Designing an antibody against an HxlR-type helix-turn-helix protein

This site mixes greasy and charged chemistry: leucines and methionines on its helices lie beside acidic, basic and hydroxyl side chains. A binder has to cover the hydrocarbon without leaving polar groups buried and unpaired. The target is an HTH hxlR-type domain-containing protein from Alphaproteobacteria, possibly just one domain of it, and the binder is an antibody Fv. Every structure and outcome here is a computed prediction, not a laboratory measurement.

Target sequence: MTYQPKRAPLEPCPVEEVLSIIGGKWKARILLLTSLGHETFSALGKMLPDAPDQVLATQLKALVDDGMLTKSAPTSVNGAGARYALTTDGQSMMTLLDSISDWGMARLEAKGHGWIPPGEKAA

Starting binder: VH: EVQLEQSGAELMKPGASVKISCKATGYGSSALNIEWIKQRPGHSLEWIGEIILFLGFAYYNEKVKGKVTFTADASSNTAYMQLSSLTSEDSAVYYCARYENRGEYWGQGTTLTVSS VL: DIELTQSPATLSVTPGDSVSLSCRASQSIGSGLHWYQQKSHESPRLLIKYTDESLSGIPSRFSGSGSGTDFTLSINSVETEDFGVYFCQQSMDIPRTFGGGTKLDIK

Backbone model:
Amino acid sequence: MTYQPKRAPLEPCPVEEVLSIIGGKWKARILLLTSLGHETFSALGKMLPDAPDQVLATQLKALVDDGMLTKSAPTSVNGAGARYALTTDGQSMMTLLDSISDWGMARLEAKGHGWIPPGEKAA
Amino acid sequence: EVQLEQSGAELMKPGASVKISCKATGYGSSALNIEWIKQRPGHSLEWIGEIILFLGFAYYNEKVKGKVTFTADASSNTAYMQLSSLTSEDSAVYYCARYENRGEYWGQGTTLTVSS
Amino acid sequence: DIELTQSPATLSVTPGDSVSLSCRASQSIGSGLHWYQQKSHESPRLLIKYTDESLSGIPSRFSGSGSGTDFTLSINSVETEDFGVYFCQQSMDIPRTFGGGTKLDIK
């Protein structure tokens, strides 16, 4: 017997729609890196070394399914990687993420927290 | 109208360290993302790496491992590249560059000369 | 690392000539190849992105073509302002890499 819960979810507010797309550890990072020209699985993996390959693949698929990225077929039958590119909606989402980042940085600064990249400031 | 303004030319002795700056102006976003490129006289361009301040992350070309350190100051919109243990091989023009909306902005370059 | 080999190293031409500059990648890079111009004492300037995509403000006499491992920058009717060095660059993988350059000289 297949179990199907009949409990209706809450009606999402507009903010919850955005959070459902970009929520979690990786999706905002992937969108930013894609906007900076890191558009292949190999390049994204190198720029996100803490994301296991299976996790990265799942996150990329979710962003494609949510309409933030397109995935092009490889350009060569010899196995050149697919290119993930921002859609128009993805570019609009980056504008929102820029604003969110501005707010977050200002808030951390007001609390007296310095922002320092991990392990990169020791020199 | 983003502009990248680099610090001036440096004349250094072997074994010293130097820090090159790249200040972004004409820009209001907190997302300071800077690439660094080296060009030796008579040689091509070499990608050194990238700092992505938004992510607290820096990636270095394997070829410069241990030579280069990236830092940044978000409050002044300035990225820095420090080169250590200088040799004559480090004599080059160093560029900073930024991708934005699939366009590219380049600094004017900083000439580093390392000589006895 | 993906190597890019440019040829010729130097190309001497008269204004009005049409030229083609070659870039060969050590492995397939799809369409992920870009072309830069660098004039003496200047920073590089992006001319063509993703093999053949035009950019605003770049004269239409510049065009790109190619696929897989072999790419070409074409300049139709060279003008005196076009003399300088031309680099190809790939963005398919990290590290990003550049070709050795082709110097376009006046004959």
């Amino acid at each position: 017997m297949t179990y199907q819960p009949k409990r209706a979810p809450l009606e999402p507010c507009p903010v919850e729609e955005v959070l459902s797309i970009i929520g979690g550890k990786w999706k905002a990072r992937i969108l930013l890196l894609t906007s900076l020209g890191h558009e292949t699985f190999s390049a994204l993996g190198k720029m996100l070394p803490d994301a296991p390959d299976q996790v990265l693949a799942t996150q990329l698929k979710a962003l494609v399914d949510d309409g933030m990225l397109t995935k092009s077929a490889p350009t060569s039958v010899n196995g050149a990687g697919a290119r993930y590119a921002l859609t128009t909606d993805g570019q609009s989402m980056m504008t929102l993420l820029d604003s969110i980042s501005d707010w977050g940085m200002a808030r951390l600064e007001a609390k007296g927290h310095g922002w320092i990249p991990p392990g990169e400031k020791a020199a | 109208e983003v502009q990248l303004e680099q610090s001036g030319a440096e004349l250094m002795k072997p074994g010293a360290s130097v820090k090159i700056s790249c200040k972004a102006t004409g820009y209001g976003s907190s997302a300071l993302n800077i690439e660094w490129i080296k060009q030796r006289p008579g040689h091509s361009l070499e990608w050194i790496g990238e700092i992505i301040l938004f992510l607290g992350f820096a990636y270095y070309n394997e070829k410069v491992k241990g030579k280069v350190t990236f830092t940044a100051d978000a409050s002044s919109n300035t990225a820095y590249m420090q080169l250590s243990s200088l040799t004559s091989e480090d004599s080059a023009v160093y560029y900073c560059a930024r991708y934005e909306n699939r366009g590219e902005y380049w600094g004017q370059g900083t000439t580093l000369t390392v000589s006895s | 690392d993906i190597e890019l080999t440019q040829s010729p190293a130097t190309l001497s031409v008269t204004p009005g000539d049409s030229v083609s500059l070659s870039c060969r990648a050590s492995q397939s890079i799809g369409s992920g190849l870009h072309w830069y111009q660098q004039k003496s004492h200047e920073s590089p300037r992006l001319l063509i992105k993703y093999t053949d995509e035009s950019l605003s403000g770049i004269p239409s006499r510049f065009s790109g073509s190619g696929s897989g491992t072999d790419f070409t920058l074409s300049i139709n009717s060279v003008e005196t302002e076009d003399f300088g060095v031309y680099f190809c660059q790939q963005s398919m993988d990290i590290p990003r890499t550049f070709g050795g350059g082709t110097k376009l000289d006046i004959k």

Numbering runs sequentially along each chain, not by an antibody scheme. Binder residues are marked heavy or light, and all others belong to the target. Each mutant is built on the running best, initially the starting binder, and compared with it.

1. After the heavy S30N/E50I/I52M and light D93H mutations, does predicted binding go down? Result: Yes, sharply, and the mutant is dropped. In the starting binder, heavy Ser30 hydrogen-bonds to Asp102, heavy Glu50 bonds to His38, heavy Ile52 rests on Leu36, and light Asp93 pairs with Ser42 and Lys46. The mutant cannot be placed reliably on the target, so its contacts cannot single out a cause.

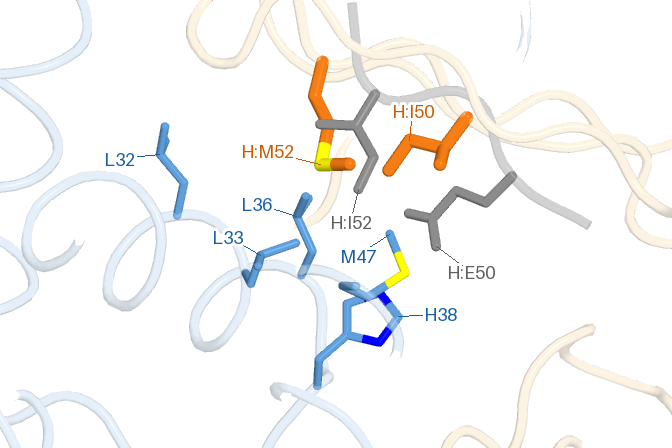
Heavy I52M/E50I near target Leu36, His38 and Met47, with old side chains gray, new ones orange and target residues blue. Only one of the repeated predictions is pictured each time, with dashes for its possible hydrogen bonds; the text goes by what most predictions agree on, which may be fewer bonds.

2. After light S91N/I94S, how well is this binder expected to bind? Result: Probably less well than before. In CDR-L3, light Asn91 gains a hydrogen bond to the Gly37 backbone. Light Ser94 keeps its backbone bond and packing with Lys46 but loses the isoleucine's contact with Ala43. A small polar side chain may cover this patch too poorly.

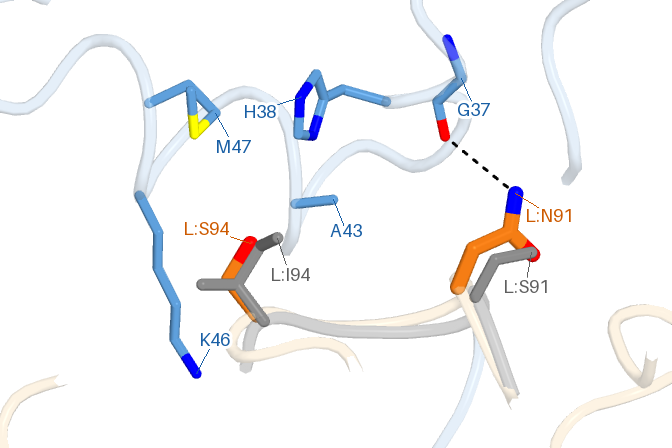
Light I94S/S91N beside target Gly37, Ala43 and Lys46.

3. Were the binder to carry heavy E50V and light D93W, how would it fare against the running best? Result: Likely worse. Heavy Val50 leans on His38 and Met47 but cannot form the glutamate's hydrogen bond. Light Trp93 lies against Ser42, Ala80 and Gly81, giving up the Ser42 bond and the Lys46 salt bridge, and the pose shifts. Added packing seems a poor substitute for these polar pairings.

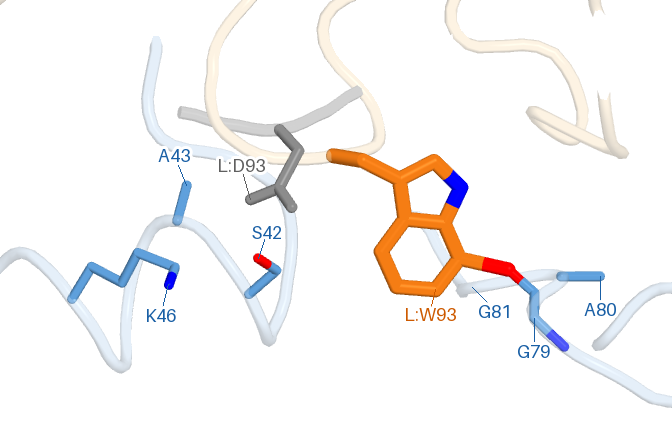
Light D93W among target Ser42, Lys46, Ala80 and Gly81.

4. With heavy R102Q and light S28N, does modelled binding fall? Result: No, it stays level, and the running best stands. Heavy Gln102 gives up a salt bridge to Glu39 but also removes a positive charge near Arg83. Light Asn28 makes new hydrogen bonds to Thr75. These changes may offset each other, or may each matter little.

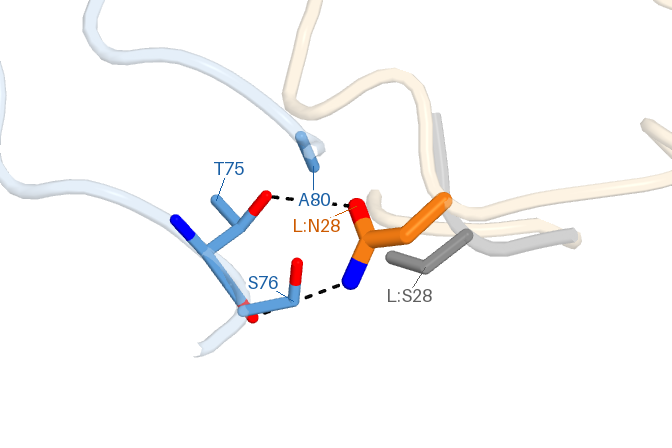
Light S28N near target Thr75, Ser76 and Ala80.

5. After heavy E100R and light I94L, what is the prediction for binding? Result: Probably better than before, and both mutations are carried forward. Light Leu94 keeps the contacts with Ala43 and Lys46 and also reaches Met47, as heavy Ile52 now does. Heavy Arg100 only grazes Ser35, where the glutamate had no stable contact. Fuller coverage of the methionine is a plausible reason, though the charge reversal could also contribute.

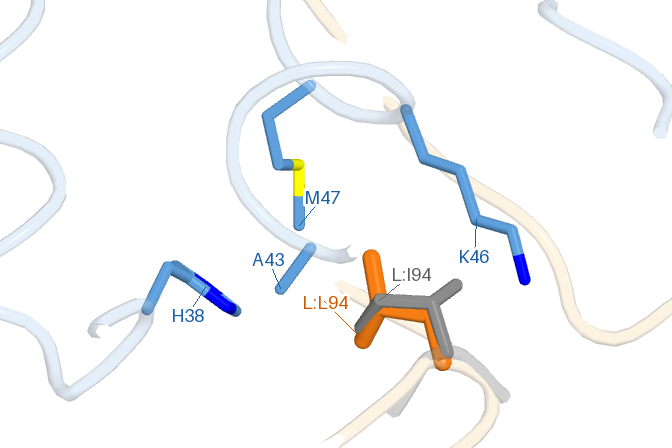
Light I94L against target Ala43, Lys46 and Met47.

6. If the binder carried heavy G56N and light M92E, how would it compare? Result: Likely better, making this the running best. Heavy Asn56, in CDR-H2, settles against Trp115, which the glycine hardly reached. Light Glu92 retains the backbone bond to Thr40 and trades the methionine's packing for a hydrogen bond to the Gly81 backbone. Polar side chains appear to suit these loops, but the credit cannot be divided.

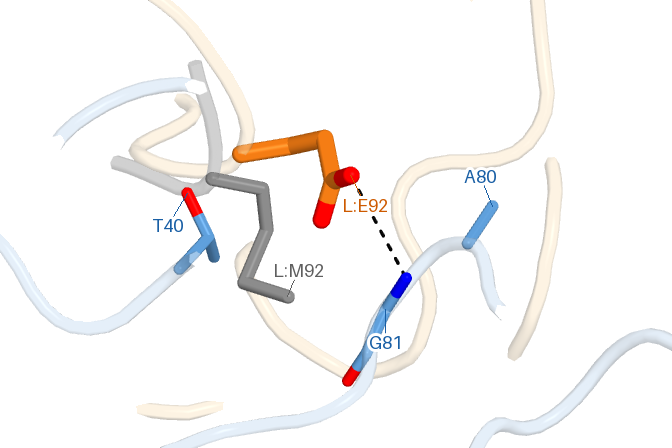
Light M92E beside target Thr40, Ala80 and Gly81.

7. Do heavy I52L and light D93Y lower predicted binding? Result: Yes, by a wide margin. Heavy Leu52 contacts Met47 in place of Leu36, while light Tyr93 only brushes Lys46, losing the salt bridge and the Ser42 bond. The pose shifts and heavy Glu50 lets go of His38. As in mutant 3, a ring at light 93 accompanies a displaced binder, which casts suspicion on the loss of the aspartate.

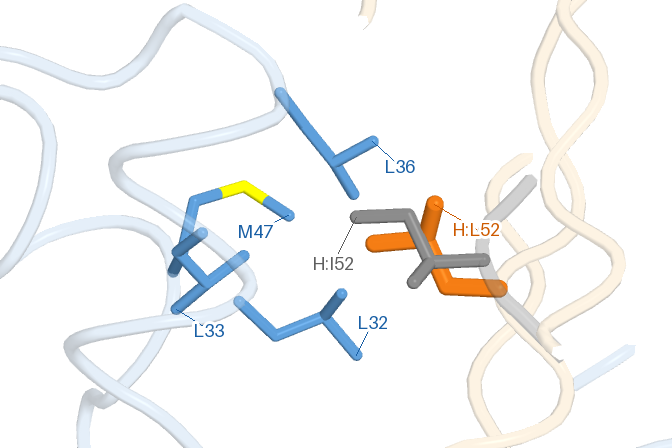
Heavy I52L among target Leu32, Leu33, Leu36 and Met47.

8. After heavy Y59V and light L94K, how well should the binder hold on? Result: Probably far less well. Heavy Tyr59 and light Leu94 both cover Lys46 and Met47. The short valine makes no lasting contact, the lysine scarcely meets Met47, and hydrogen bonds to His38, Glu39 and Thr40 disappear elsewhere. Stripping this shared cover probably loosens the surrounding interface.

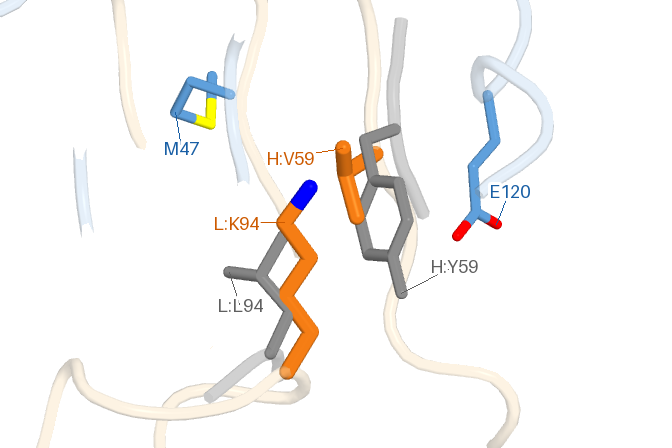
Light L94K and heavy Y59V near target Met47 and Glu120, with the old binder laid onto the new pose.

9. Were it given heavy N101R/R102Q and light Y50I/R96K, how would the binder fare? Result: Likely on par with the running best, which stays. Heavy Arg101 keeps the backbone bond to Ser35 and adds contact with Met94 and a salt bridge to Asp98, while heavy Gln102 skims Gln91. Light Ile50 loses the bond to Glu39, and light Lys96 loses those to Leu36, Gly37 and His38. Heavy-chain gains may balance light-chain losses.

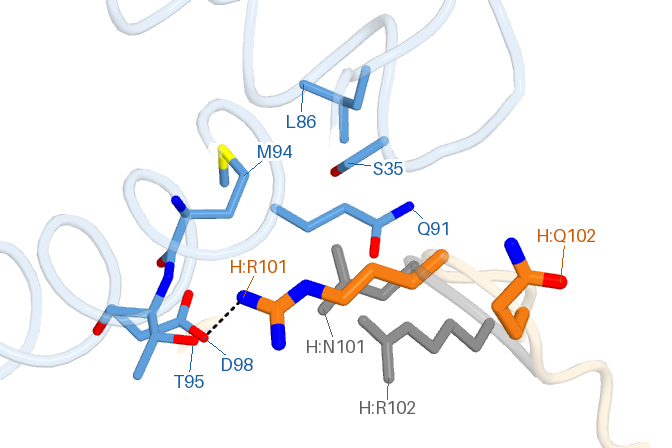
Heavy N101R/R102Q near target Ser35, Gln91, Met94 and Asp98.

10. After heavy L53T/F57L, does computed binding drop? Result: No, it holds level, and neither mutation is kept. Heavy Thr53 still meets Trp115, and heavy Leu57 still meets Met47, although the phenylalanine's contacts with Pro49 and Lys121 are gone. These CDR-H2 positions seem to tolerate smaller side chains.

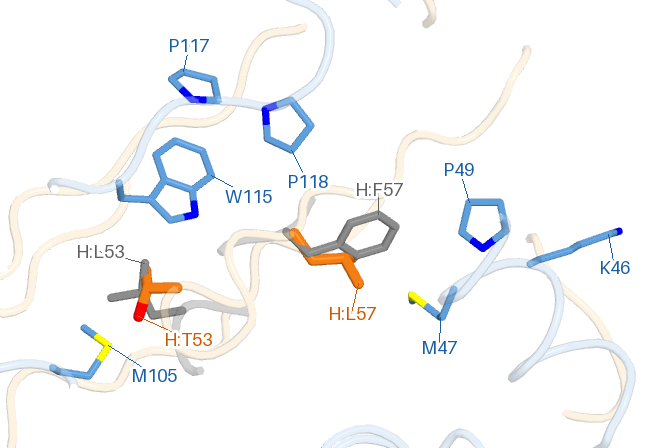
Heavy F57L/L53T near target Met47, Pro49 and Trp115.

11. With heavy E50L/Y99L, how good is binding expected to be? Result: Probably much poorer than before. Heavy Leu50 touches Met47 but has no bond to His38, and heavy Leu99 hardly reaches Leu36 and Gly37, where the tyrosine sat. The pose shifts, and CDR-H3 loses its links to Ser35 and Asp98. Isoleucine, valine and leucine at heavy 50 all appear in poorer mutants, suggesting that His38 needs a polar partner.

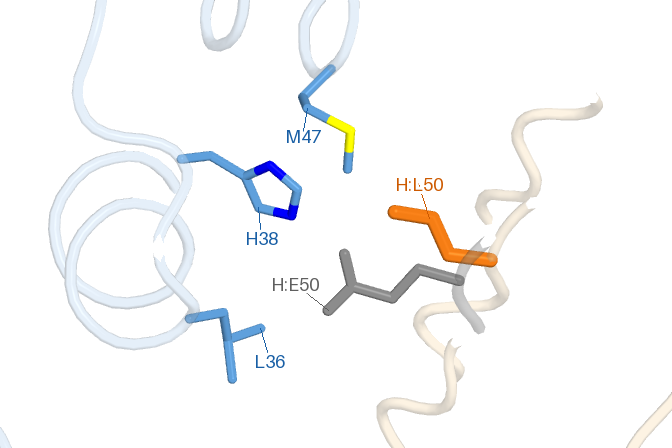
Heavy E50L beside target Leu36, His38 and Met47.

12. Were the binder to carry heavy A58W/R102Q and light G30Q/Y50E, where would it stand? Result: Likely below the running best. Heavy Trp58 spreads over Trp115 to Pro118, light Gln30 bonds to the Gly81 backbone, and heavy Gln102 again skims Gln91. Light Glu50 forms a salt bridge with Arg83 but sits near the like-charged Glu39, its former hydrogen-bond partner. That repulsion, with the loss of light Leu94's contact with Ala43, may outweigh the additions.

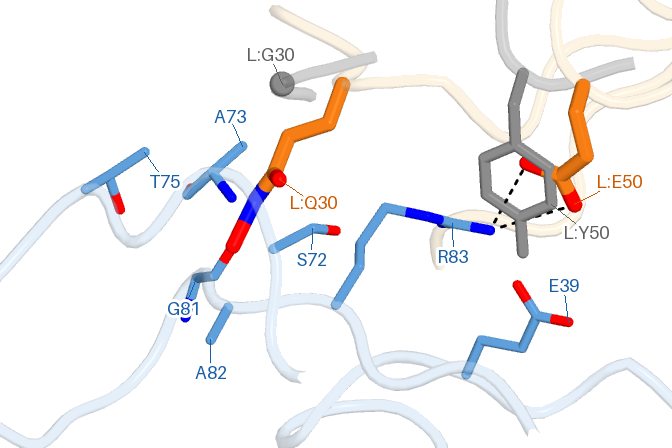
Light G30Q/Y50E near target Glu39, Gly81 and Arg83.

13. After heavy A31V/L32F/N101L and light S91A, does predicted binding go down? Result: No, it goes up instead, and all these mutations are carried forward. Heavy Val31 fills out against target Leu32 and Asp98. Heavy Leu101 preserves the backbone bond to Ser35 and adds packing on Ser35 and Met94. Heavy Phe32 has no stable target contact, and light Ala91 just grazes Thr40. Extra hydrocarbon against the helices is the likeliest explanation, though no mutation is tested alone.

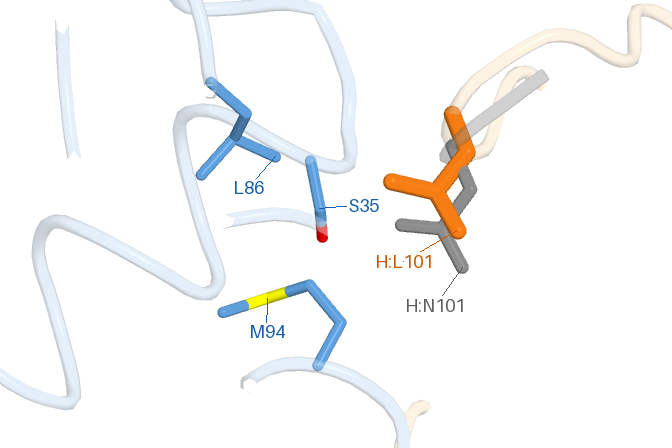
Heavy N101L beside target Ser35, Leu86 and Met94.

14. After heavy S30Y and light L94T, how well is the binder predicted to bind? Result: Probably far less well. Heavy Tyr30 still contacts Asp102 and Met105 but loses the serine's side-chain bonds to Ser101 and Asp102. Light Thr94 holds Lys46 but leaves Ala43 and Met47. The latter echoes mutants 2 and 8, although the tyrosine's bulk may also count.

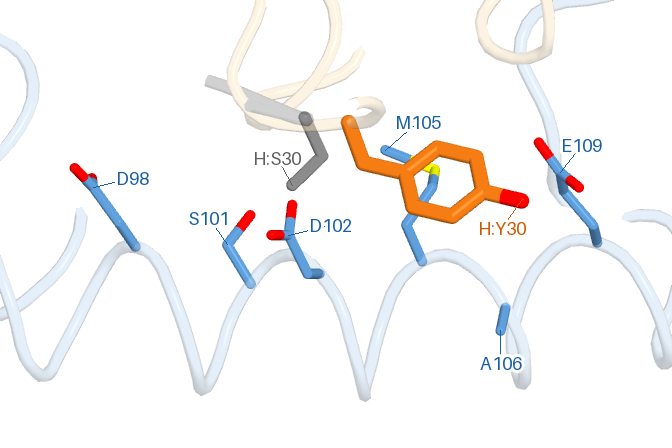
Heavy S30Y near target Ser101, Asp102 and Met105.

15. If it carried heavy S30G and light S28H, how would the binder fare? Result: Likely on par, so the running best is unchanged. Heavy Gly30 keeps only the backbone bond to Asp102, and light His28, like the serine before it, scarcely reaches Thr75. The hydroxyl at heavy 30 thus looks dispensable, so its loss alone is unlikely to explain mutant 14.

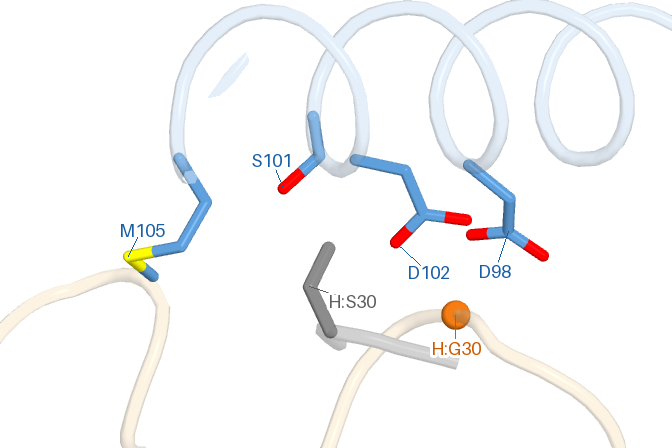
Heavy S30G near target Ser101, Asp102 and Met105.

16. Do heavy I52L/R100N reduce modelled binding? Result: No, it stays level, and the mutations are not kept. Heavy Leu52 exchanges Leu36 for Leu33 and keeps Met47. Heavy Asn100 gives up the arginine's Ser35 bond and Asp98 salt bridge at little apparent cost. Tolerance of I52L here points to light D93Y as the main problem in mutant 7.

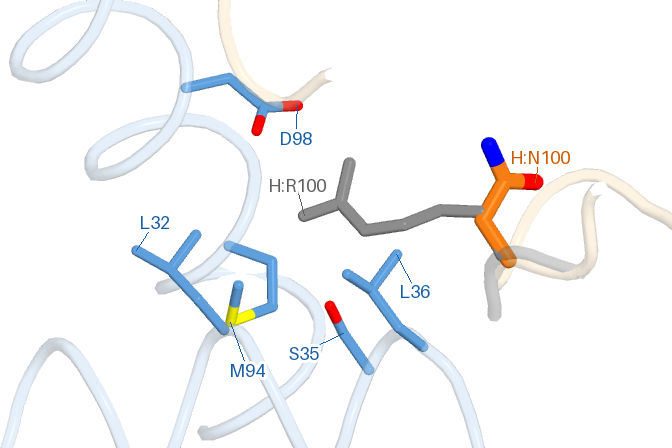
Heavy R100N near target Ser35, Leu36 and Asp98.

The best design overall is mutant 13, which carries heavy A31V/L32F/G56N/E100R/N101L and light S91A/M92E/I94L. It is predicted to bind far better than the starting binder, and its interface is modelled with confidence.

Final binder: VH: EVQLEQSGAELMKPGASVKISCKATGYGSSVFNIEWIKQRPGHSLEWIGEIILFLNFAYYNEKVKGKVTFTADASSNTAYMQLSSLTSEDSAVYYCARYRLRGEYWGQGTTLTVSS VL: DIELTQSPATLSVTPGDSVSLSCRASQSIGSGLHWYQQKSHESPRLLIKYTDESLSGIPSRFSGSGSGTDFTLSINSVETEDFGVYFCQQAEDLPRTFGGGTKLDIK

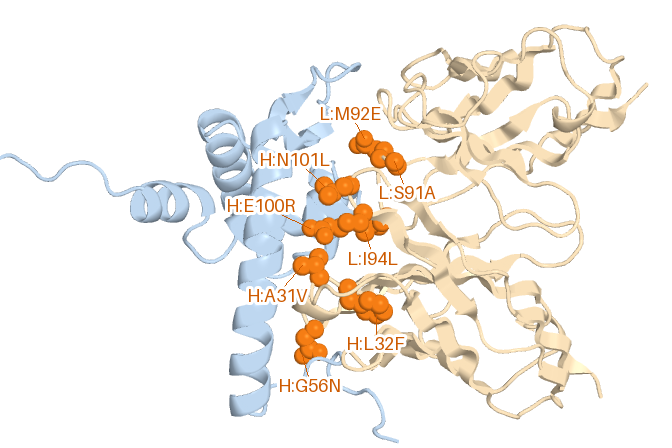
The whole final complex, with the target pale blue, the binder pale orange and side chains that differ from the start as orange spheres.

What does this target want from a binder? The predictions favor hydrophobic cover held in place by specific polar pairings, though mutations always come in groups, so each preference is an inference. The pairings to keep are heavy Glu50 with His38, and light Asp93 with Ser42 and Lys46. For cover, they favor leucine at light 94 and tyrosine at heavy 59 over Lys46 and Met47, tyrosine at heavy 99 over Leu36 and Gly37, and aliphatic side chains at heavy 31, 52 and 101 against the helices. Asparagine at heavy 56 and glutamate at light 92 suit the flanking loops, and heavy 30 appears best kept small. Heavy 53, 57, 100 and 102 and light 28 look more forgiving.

The predictions disfavor hydrocarbon at heavy 50, rings at light 93, small polar or positively charged side chains at light 94, and an acid at light 50 next to Glu39. New contacts at the rim seem not to repay the loss of the central ones.